Client: The target is the laminin G-like domain of dog contactin-associated protein-like 5: AVFEAGTSVTYMFQEPYPVTKNISLSSSAIYADAAPSKENIAFSFVTAQAPSLLLYINSSQDYLAVLLCKNGSLQVRYQLSKEETQVFNIDAENFANRRMHHLKINREGRELAIQVDHQLRLSYNFSSEVEFRAIRSLTLGKVREHLGLDSEIAKANTLGFVGCLSSVQYNQVAPLKAALRHATIAPVTVQGTLMESSC

My starting minibinder is: SEDMTDEERRKYVYGRAMEYIEFVKEHYLAGDFKNFEAAEYVFEELLIDLLFNAVPVEKSDEYDRLMEELFDKEMEEVRNQ

Modelled complex:
Amino acid sequence: AVFEAGTSVTYMFQEPYPVTKNISLSSSAIYADAAPSKENIAFSFVTAQAPSLLLYINSSQDYLAVLLCKNGSLQVRYQLSKEETQVFNIDAENFANRRMHHLKINREGRELAIQVDHQLRLSYNFSSEVEFRAIRSLTLGKVREHLGLDSEIAKANTLGFVGCLSSVQYNQVAPLKAALRHATIAPVTVQGTLMESSC
Amino acid sequence: SEDMTDEERRKYVYGRAMEYIEFVKEHYLAGDFKNFEAAEYVFEELLIDLLFNAVPVEKSDEYDRLMEELFDKEMEEVRNQ
């Protein structure tokens, strides 16, 4: 999907009524709630803009952010439970170079794996188990409610994201597919112009 | 998963996707979804988890398209009920 400056796609996590519970699946236990024990994040992107904000997950006083710094390096930020922000940098190249890049992030317990393009795979450990509580929203593009954004997030949020994002996934949520194909049933809001594209 | 050949990966994803399609079809015919779009949405959530674990990110769009096409084909006969 193509994002112009100021475009936002916001997926709202609703408790106790997530999108998957808009249907009568009383016999199914396959759906995750808004307080997951893991993060599975994947997407592809093309941009010339740095700094830029690739993905922002808001939870009460916590967040998870994926952004490009001014020099085009990739940064993943975990802010949890008023502890020091955990910041993971991938400086292999300027990712704001108009080439398609592929990102995969998986965290379970203390173990974090980040894969950028096929050839870059990095592993990290947190000092303690990581857990988000009461995730409120996932935003692509520009974060429009930005009370108290950390300075690095605020810098990346100046334009938000301008370019093309595809195959965005957070756990069992596909926010672009929700916005483009399921706007009548998914808890997703689009502001600005969003154009469907495989990039 | 990272050690699978392209052929092995395609076969694995196809088999798992068919399991999810049969699950969704069964519930659709039982009247457990508001409409077809809701059934499709549930399949897509199941598909997301499958693709994350079995498919490199750069091939995710290709497999997503293929599995959506598979879903549409398999659901064609029941869609308008």

Where does it sit?

Consultant: Against a patch of strands and the loops and helices beside them. All structures and outcomes here are predictions, with no measured affinities behind them. Each mutant is built on, and compared with, the best so far, the working design.

Client: Binder Glu44 hydrogen-bonds to target His182 and packs against Lys177. Does E44Y make the binder stickier?

Consultant: No, far less sticky in the prediction, with no reliable pose. This starting interface may depend on that hydrogen bond.

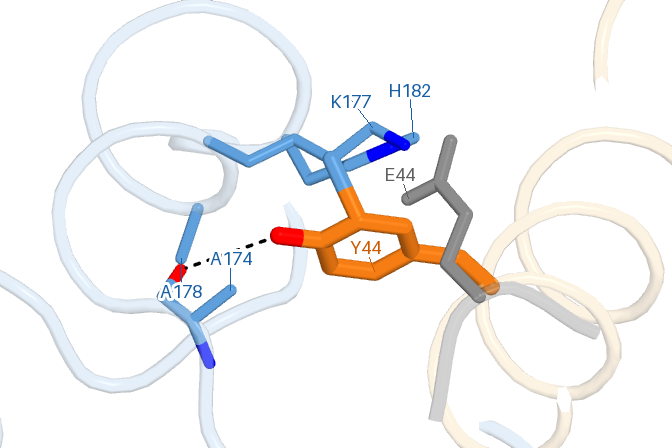
E44Y near target Lys177 and His182, with the old side chain gray, the new orange and target residues blue. The close-ups each come from a single predicted structure, whose polar contacts are dashed; the text follows the consensus of the predictions, so the two can differ.

Client: His27 touches target Leu25, and Val57 touches target His102 and Lys104. Is H27R with V57I better or worse?

Consultant: A worse binder, as modelled. Arg27 finds no lasting partner, while Ile57 touches target Ala42, Phe43 and His102. Either substitution could be responsible.

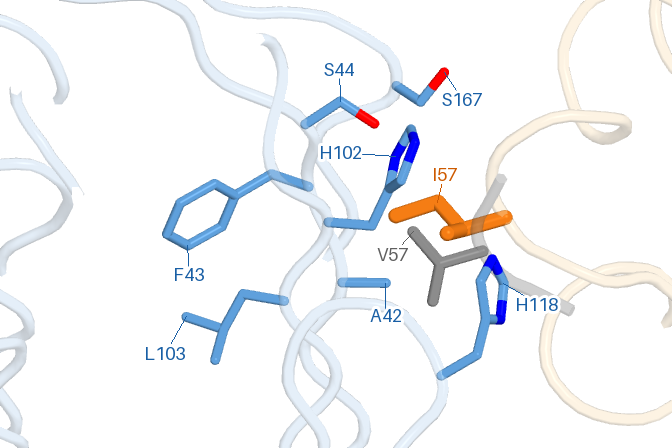
V57I near target Ala42, Phe43 and His102.

Client: Ile48 meets target Gln169, Gln172 and Ala174. Which way does I48F, with V57L, shift affinity?

Consultant: Likely downward. Phe48 trades target Gln172 for Lys177, and Leu57 trades Lys104 for Ala42. Extra bulk may fit poorly at either position.

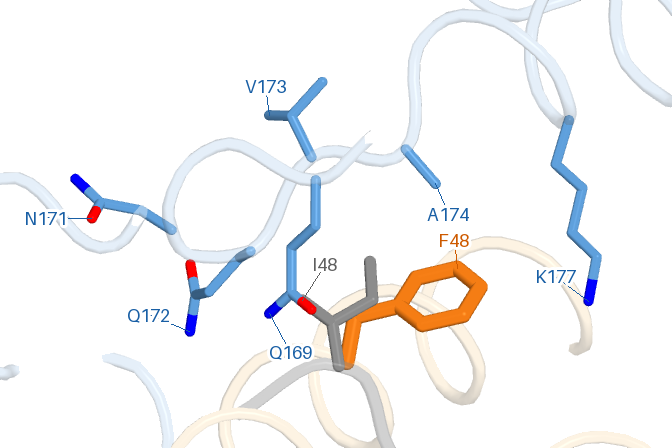
I48F near target Gln169, Gln172 and Lys177.

Client: Ala38 grazes target Ile185, and Ser60 grazes target Ser167. What do A38V and S60E do to complex formation?

Consultant: It is predicted to be strongly disfavoured. No dependable pose emerges, so contacts cannot explain why.

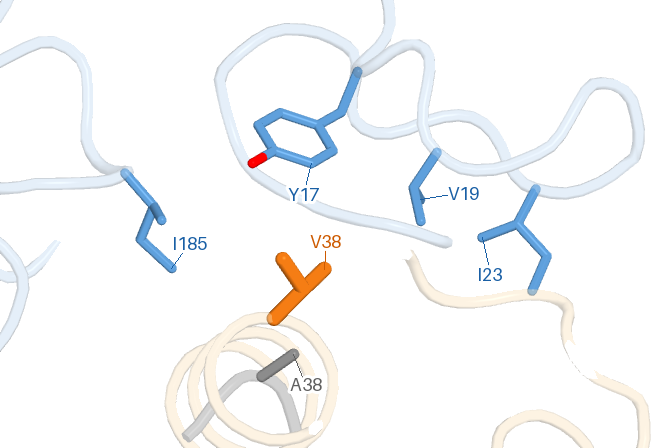
A38V near target Val19 and Ile185.

Client: Briefly: I48N, at that isoleucine beside target Gln169 and Gln172, and binding?

Consultant: It improves predicted binding and enters the working design. Asn48 keeps the backbone hydrogen bond to target Gln169 and adds a bond to Gln172's backbone, so an amide probably suits this polar loop. Binder Val55 also gains a backbone bond to target Lys104.

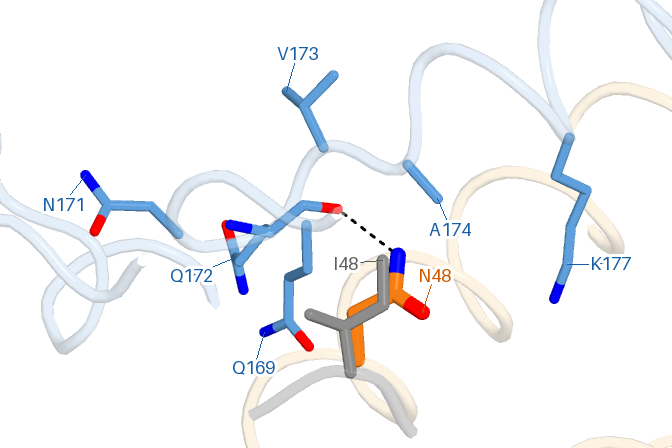
I48N near target Gln169 and Gln172.

Client: Loop residue Gly31 just brushes target Lys21. Does G31Y make it stickier?

Consultant: No, the model has it less sticky. Tyr31 holds no contact, and binder Leu46 loses target Ile30. The loop may need glycine's flexibility.

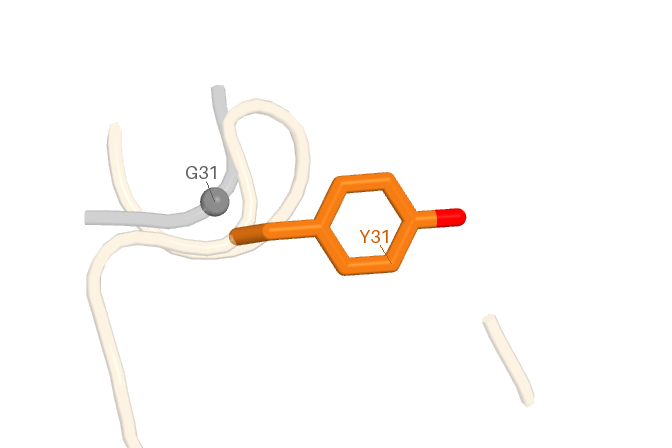
G31Y, with no target residue near enough to draw.

Client: Tyr41 hydrogen-bonds to target Tyr11 and lies against His182, Ile185 and Ala186. Is Y41I better or worse?

Consultant: A better binder by prediction, and we keep it. Ile41 retains only target His182 and Ile185. A compact hydrophobe may fit more easily, though the contacts alone don't explain the gain.

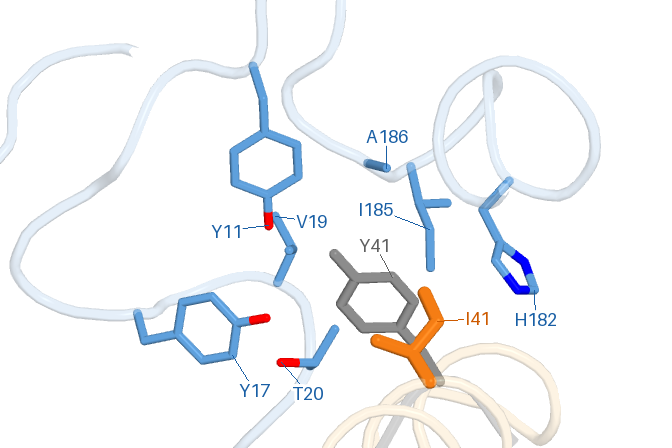
Y41I near target Tyr11, His182 and Ile185.

Client: Phe52 rests on target Asn40, Ile41, Ala42, Lys104, Asn106 and Gln169. Which way does F52S move affinity?

Consultant: Likely far downward. Ser52 only skims target Lys104 and Gln169, and the binder shifts. The ring probably anchors it on these strands.

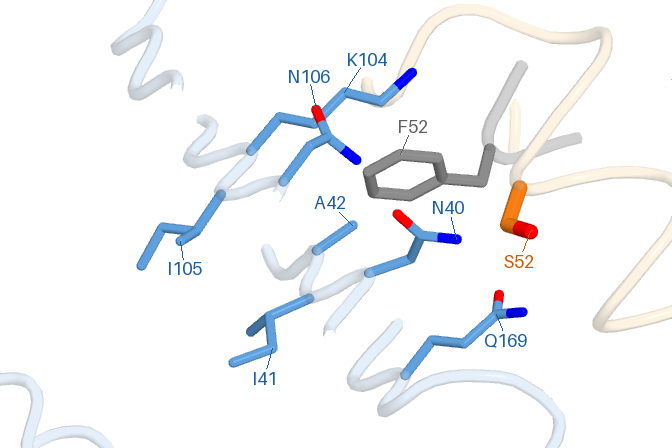
F52S near target Asn40, Ile41 and Lys104.

Client: Ala38 now grazes target Val19, and Leu50 has no steady partner. How do A38E and L50A affect complex formation?

Consultant: It is predicted to be favoured, so both join the working design. Glu38 and binder Val42 now pack against target Tyr17, while Ala50 stays unengaged. Binder Phe23 and His27 leave target Leu25 for Ile23 and Val19, respectively. This repacking may help, but neither substitution can be credited alone.

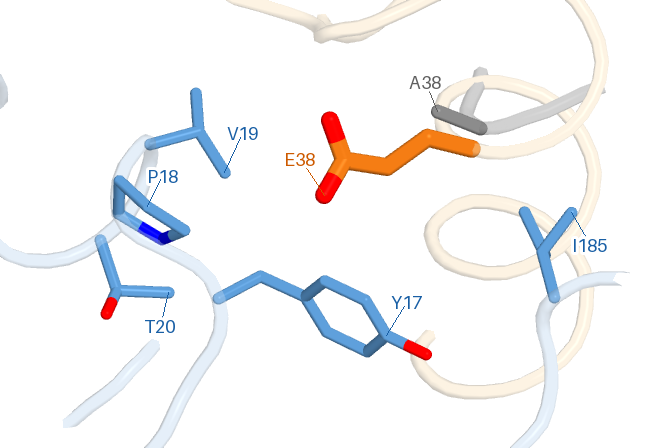
A38E near target Tyr17 and Val19.

Client: Glu40 touches target His182, and Glu45 touches target Gln172. Briefly: E40L with E45V?

Consultant: It badly impairs predicted binding, leaving no trustworthy pose. Replacing both acids with hydrophobes may suit these polar partners poorly.

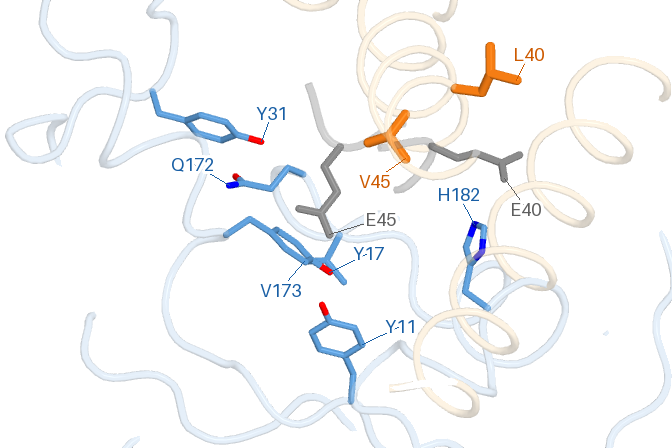
E40L and E45V, overlaid on the earlier design's pose, near target His182 and Gln172.

Client: Phe52 now contacts target Asn40, Ile41 and Lys104. Does F52Y make it stickier?

Consultant: No, it is computed to be about equally sticky, so Phe52 stays. Tyr52 keeps that packing and adds hydrogen bonds to the backbone of target Ile41 and Ile105. The ring seems to be what matters.

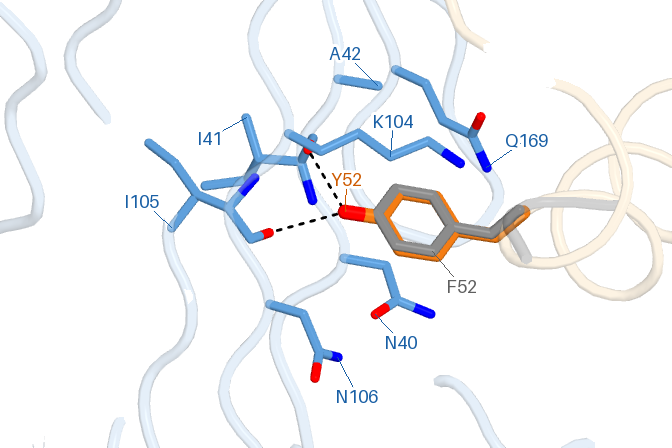
F52Y near target Ile41, Lys104 and Ile105.

Client: Glu45 lies against target Gln172, and Leu46 against target Tyr31. Is E45V with L46I better or worse?

Consultant: A worse binder, as predicted here. Both new side chains touch target Ile30, and Val45 keeps Gln172, but binder Glu38 and Val42 lose target Tyr17. That loss may be the cost.

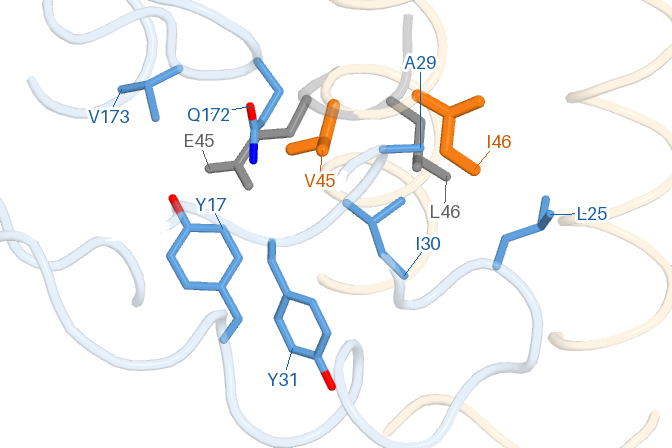
E45V and L46I near target Ile30, Tyr31 and Gln172.

Client: Glu58 packs against target His102 and hydrogen-bonds to His118. Which way does E58K shift affinity?

Consultant: Neither way; it is likely about unchanged, and Glu58 stays. Lys58 touches both histidines without the hydrogen bond, suggesting that charge matters little here.

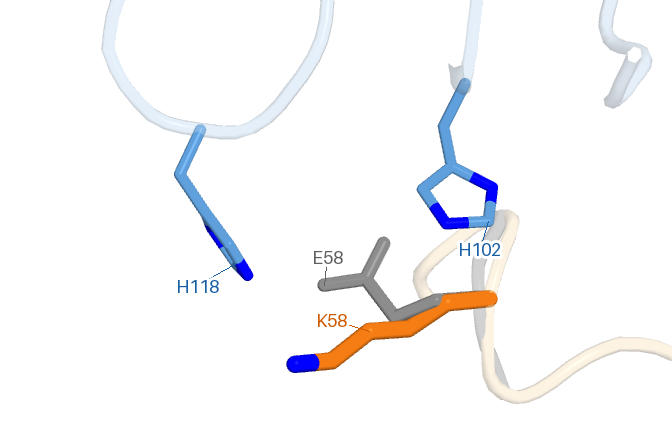
E58K near target His102 and His118.

Client: Glu44 still touches target Lys177 and bonds to His182. What does E44Y do to complex formation now?

Consultant: It is predicted to leave it roughly unaffected, and is not adopted. Tyr44 keeps only target Lys177, which gains a salt bridge from binder Glu68. The improved interface may now tolerate a loss that the starting one could not.

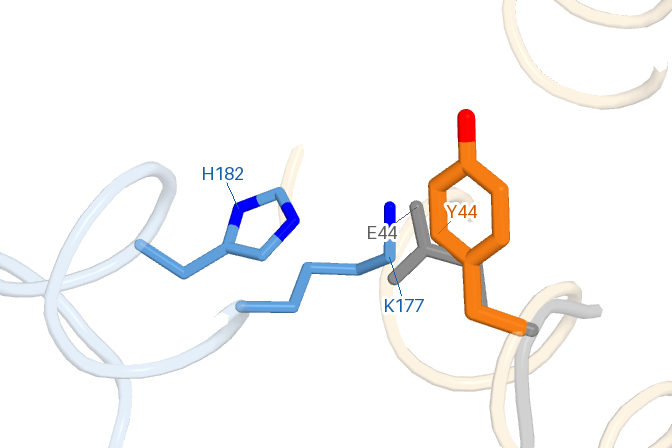
E44Y near target Lys177 and His182.

Client: Phe23 touches target Ile23. Briefly: F23V, with E44R at that same glutamate?

Consultant: It impairs modelled binding. Val23 moves to target Leu25, while Arg44 loses target His182 and sits near the positive Lys177. Repulsion is plausible, though the mutant doesn't isolate it.

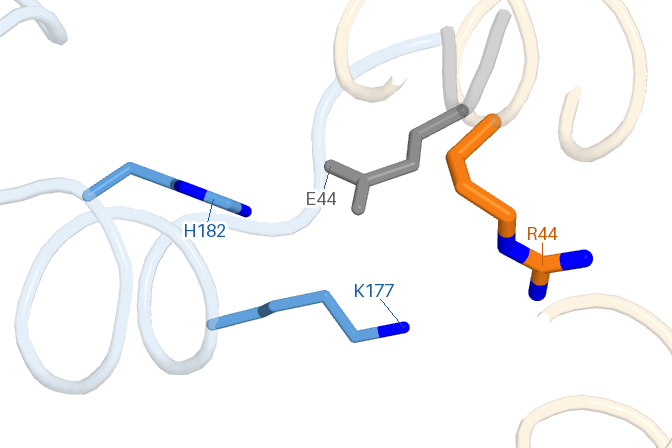
E44R near target Lys177 and His182.

Client: Does F23L alone, at that contact with target Ile23, make it stickier?

Consultant: No, expect it to be about equally sticky; Phe23 stays. Leu23 hardly reaches target Ile23, but binder His27 and Asp32 gain target Asn22 and Val19, respectively, perhaps compensating.

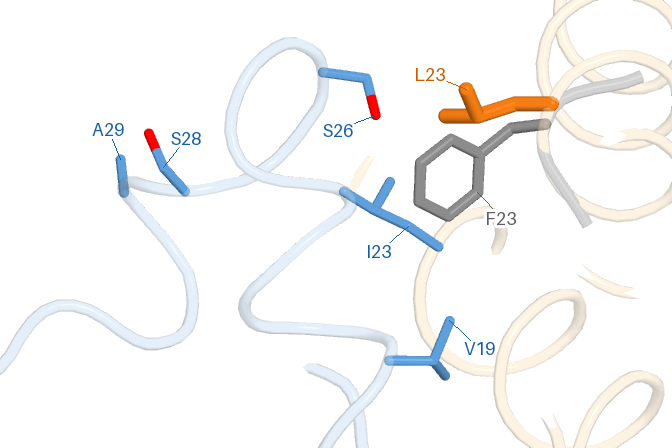
F23L near target Val19 and Ile23.

Client: Glu45 touches target Gln172, and Val55's backbone bonds to target Lys104. Is E45A with V55T better or worse?

Consultant: A worse binder in the model. Both contacts survive, but binder His27 loses target Val19 and binder Ile41 loses target Tyr17. The effect may be indirect, and could come from either substitution.

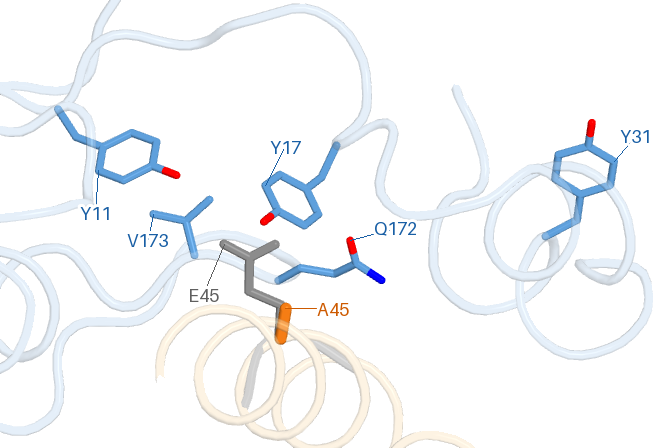
E45A near target Tyr17 and Gln172.

Client: Phe23 meets target Ile23, while Glu26 has no lasting contact. Which way do F23Y and E26S shift affinity?

Consultant: Neither; it likely stays comparable, so they are left out. Tyr23 keeps target Ile23 and hydrogen-bonds to Val19's backbone, while Ser26 remains unengaged. This edge seems tolerant.

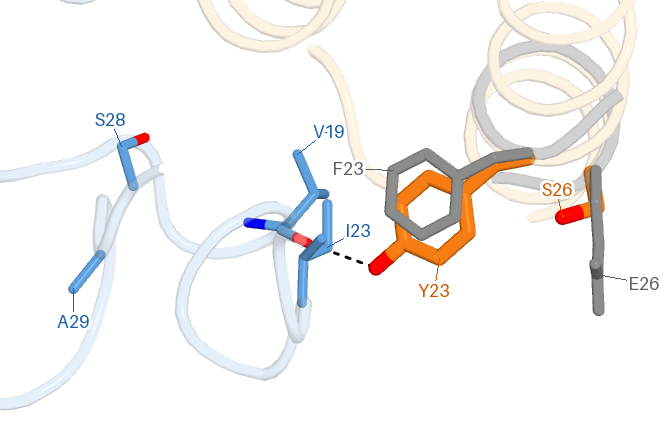
F23Y and E26S near target Val19 and Ile23.

Client: Which design is best overall?

Consultant: The one carrying A38E, Y41I, I48N and L50A, predicted to bind far better than the start, with a confidently modelled interface: SEDMTDEERRKYVYGRAMEYIEFVKEHYLAGDFKNFEEAEIVFEELLNDALFNAVPVEKSDEYDRLMEELFDKEMEEVRNQ

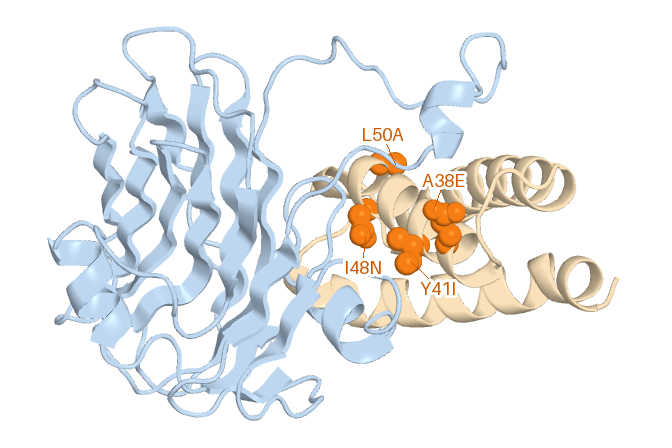
The final complex, target pale blue and binder pale orange, with side chains that differ from the start as orange spheres.

Client: What does this target want from a binder?

Consultant: The predictions favour an interface carried mainly by the binder's second helix. They favour an aromatic ring at 52 against target Asn40, Ile41 and Lys104, an amide at 48 bonding to the Gln172 backbone, and a compact hydrophobe at 41 against His182 and Ile185. Glu38, tested only alongside Ala50, joins binder Val42 on target Tyr17. Glutamate is the safest choice at 44, beside target Lys177 and His182, while positions 23 and 58 allow some variety.

They argue against a small residue at 52 and against tyrosine in place of binder Gly31. Less certainly, since these substitutions come in pairs, avoid a positive charge at 44, enlarging binder Val57, or making the binder's Glu40 and Glu45 hydrophobic.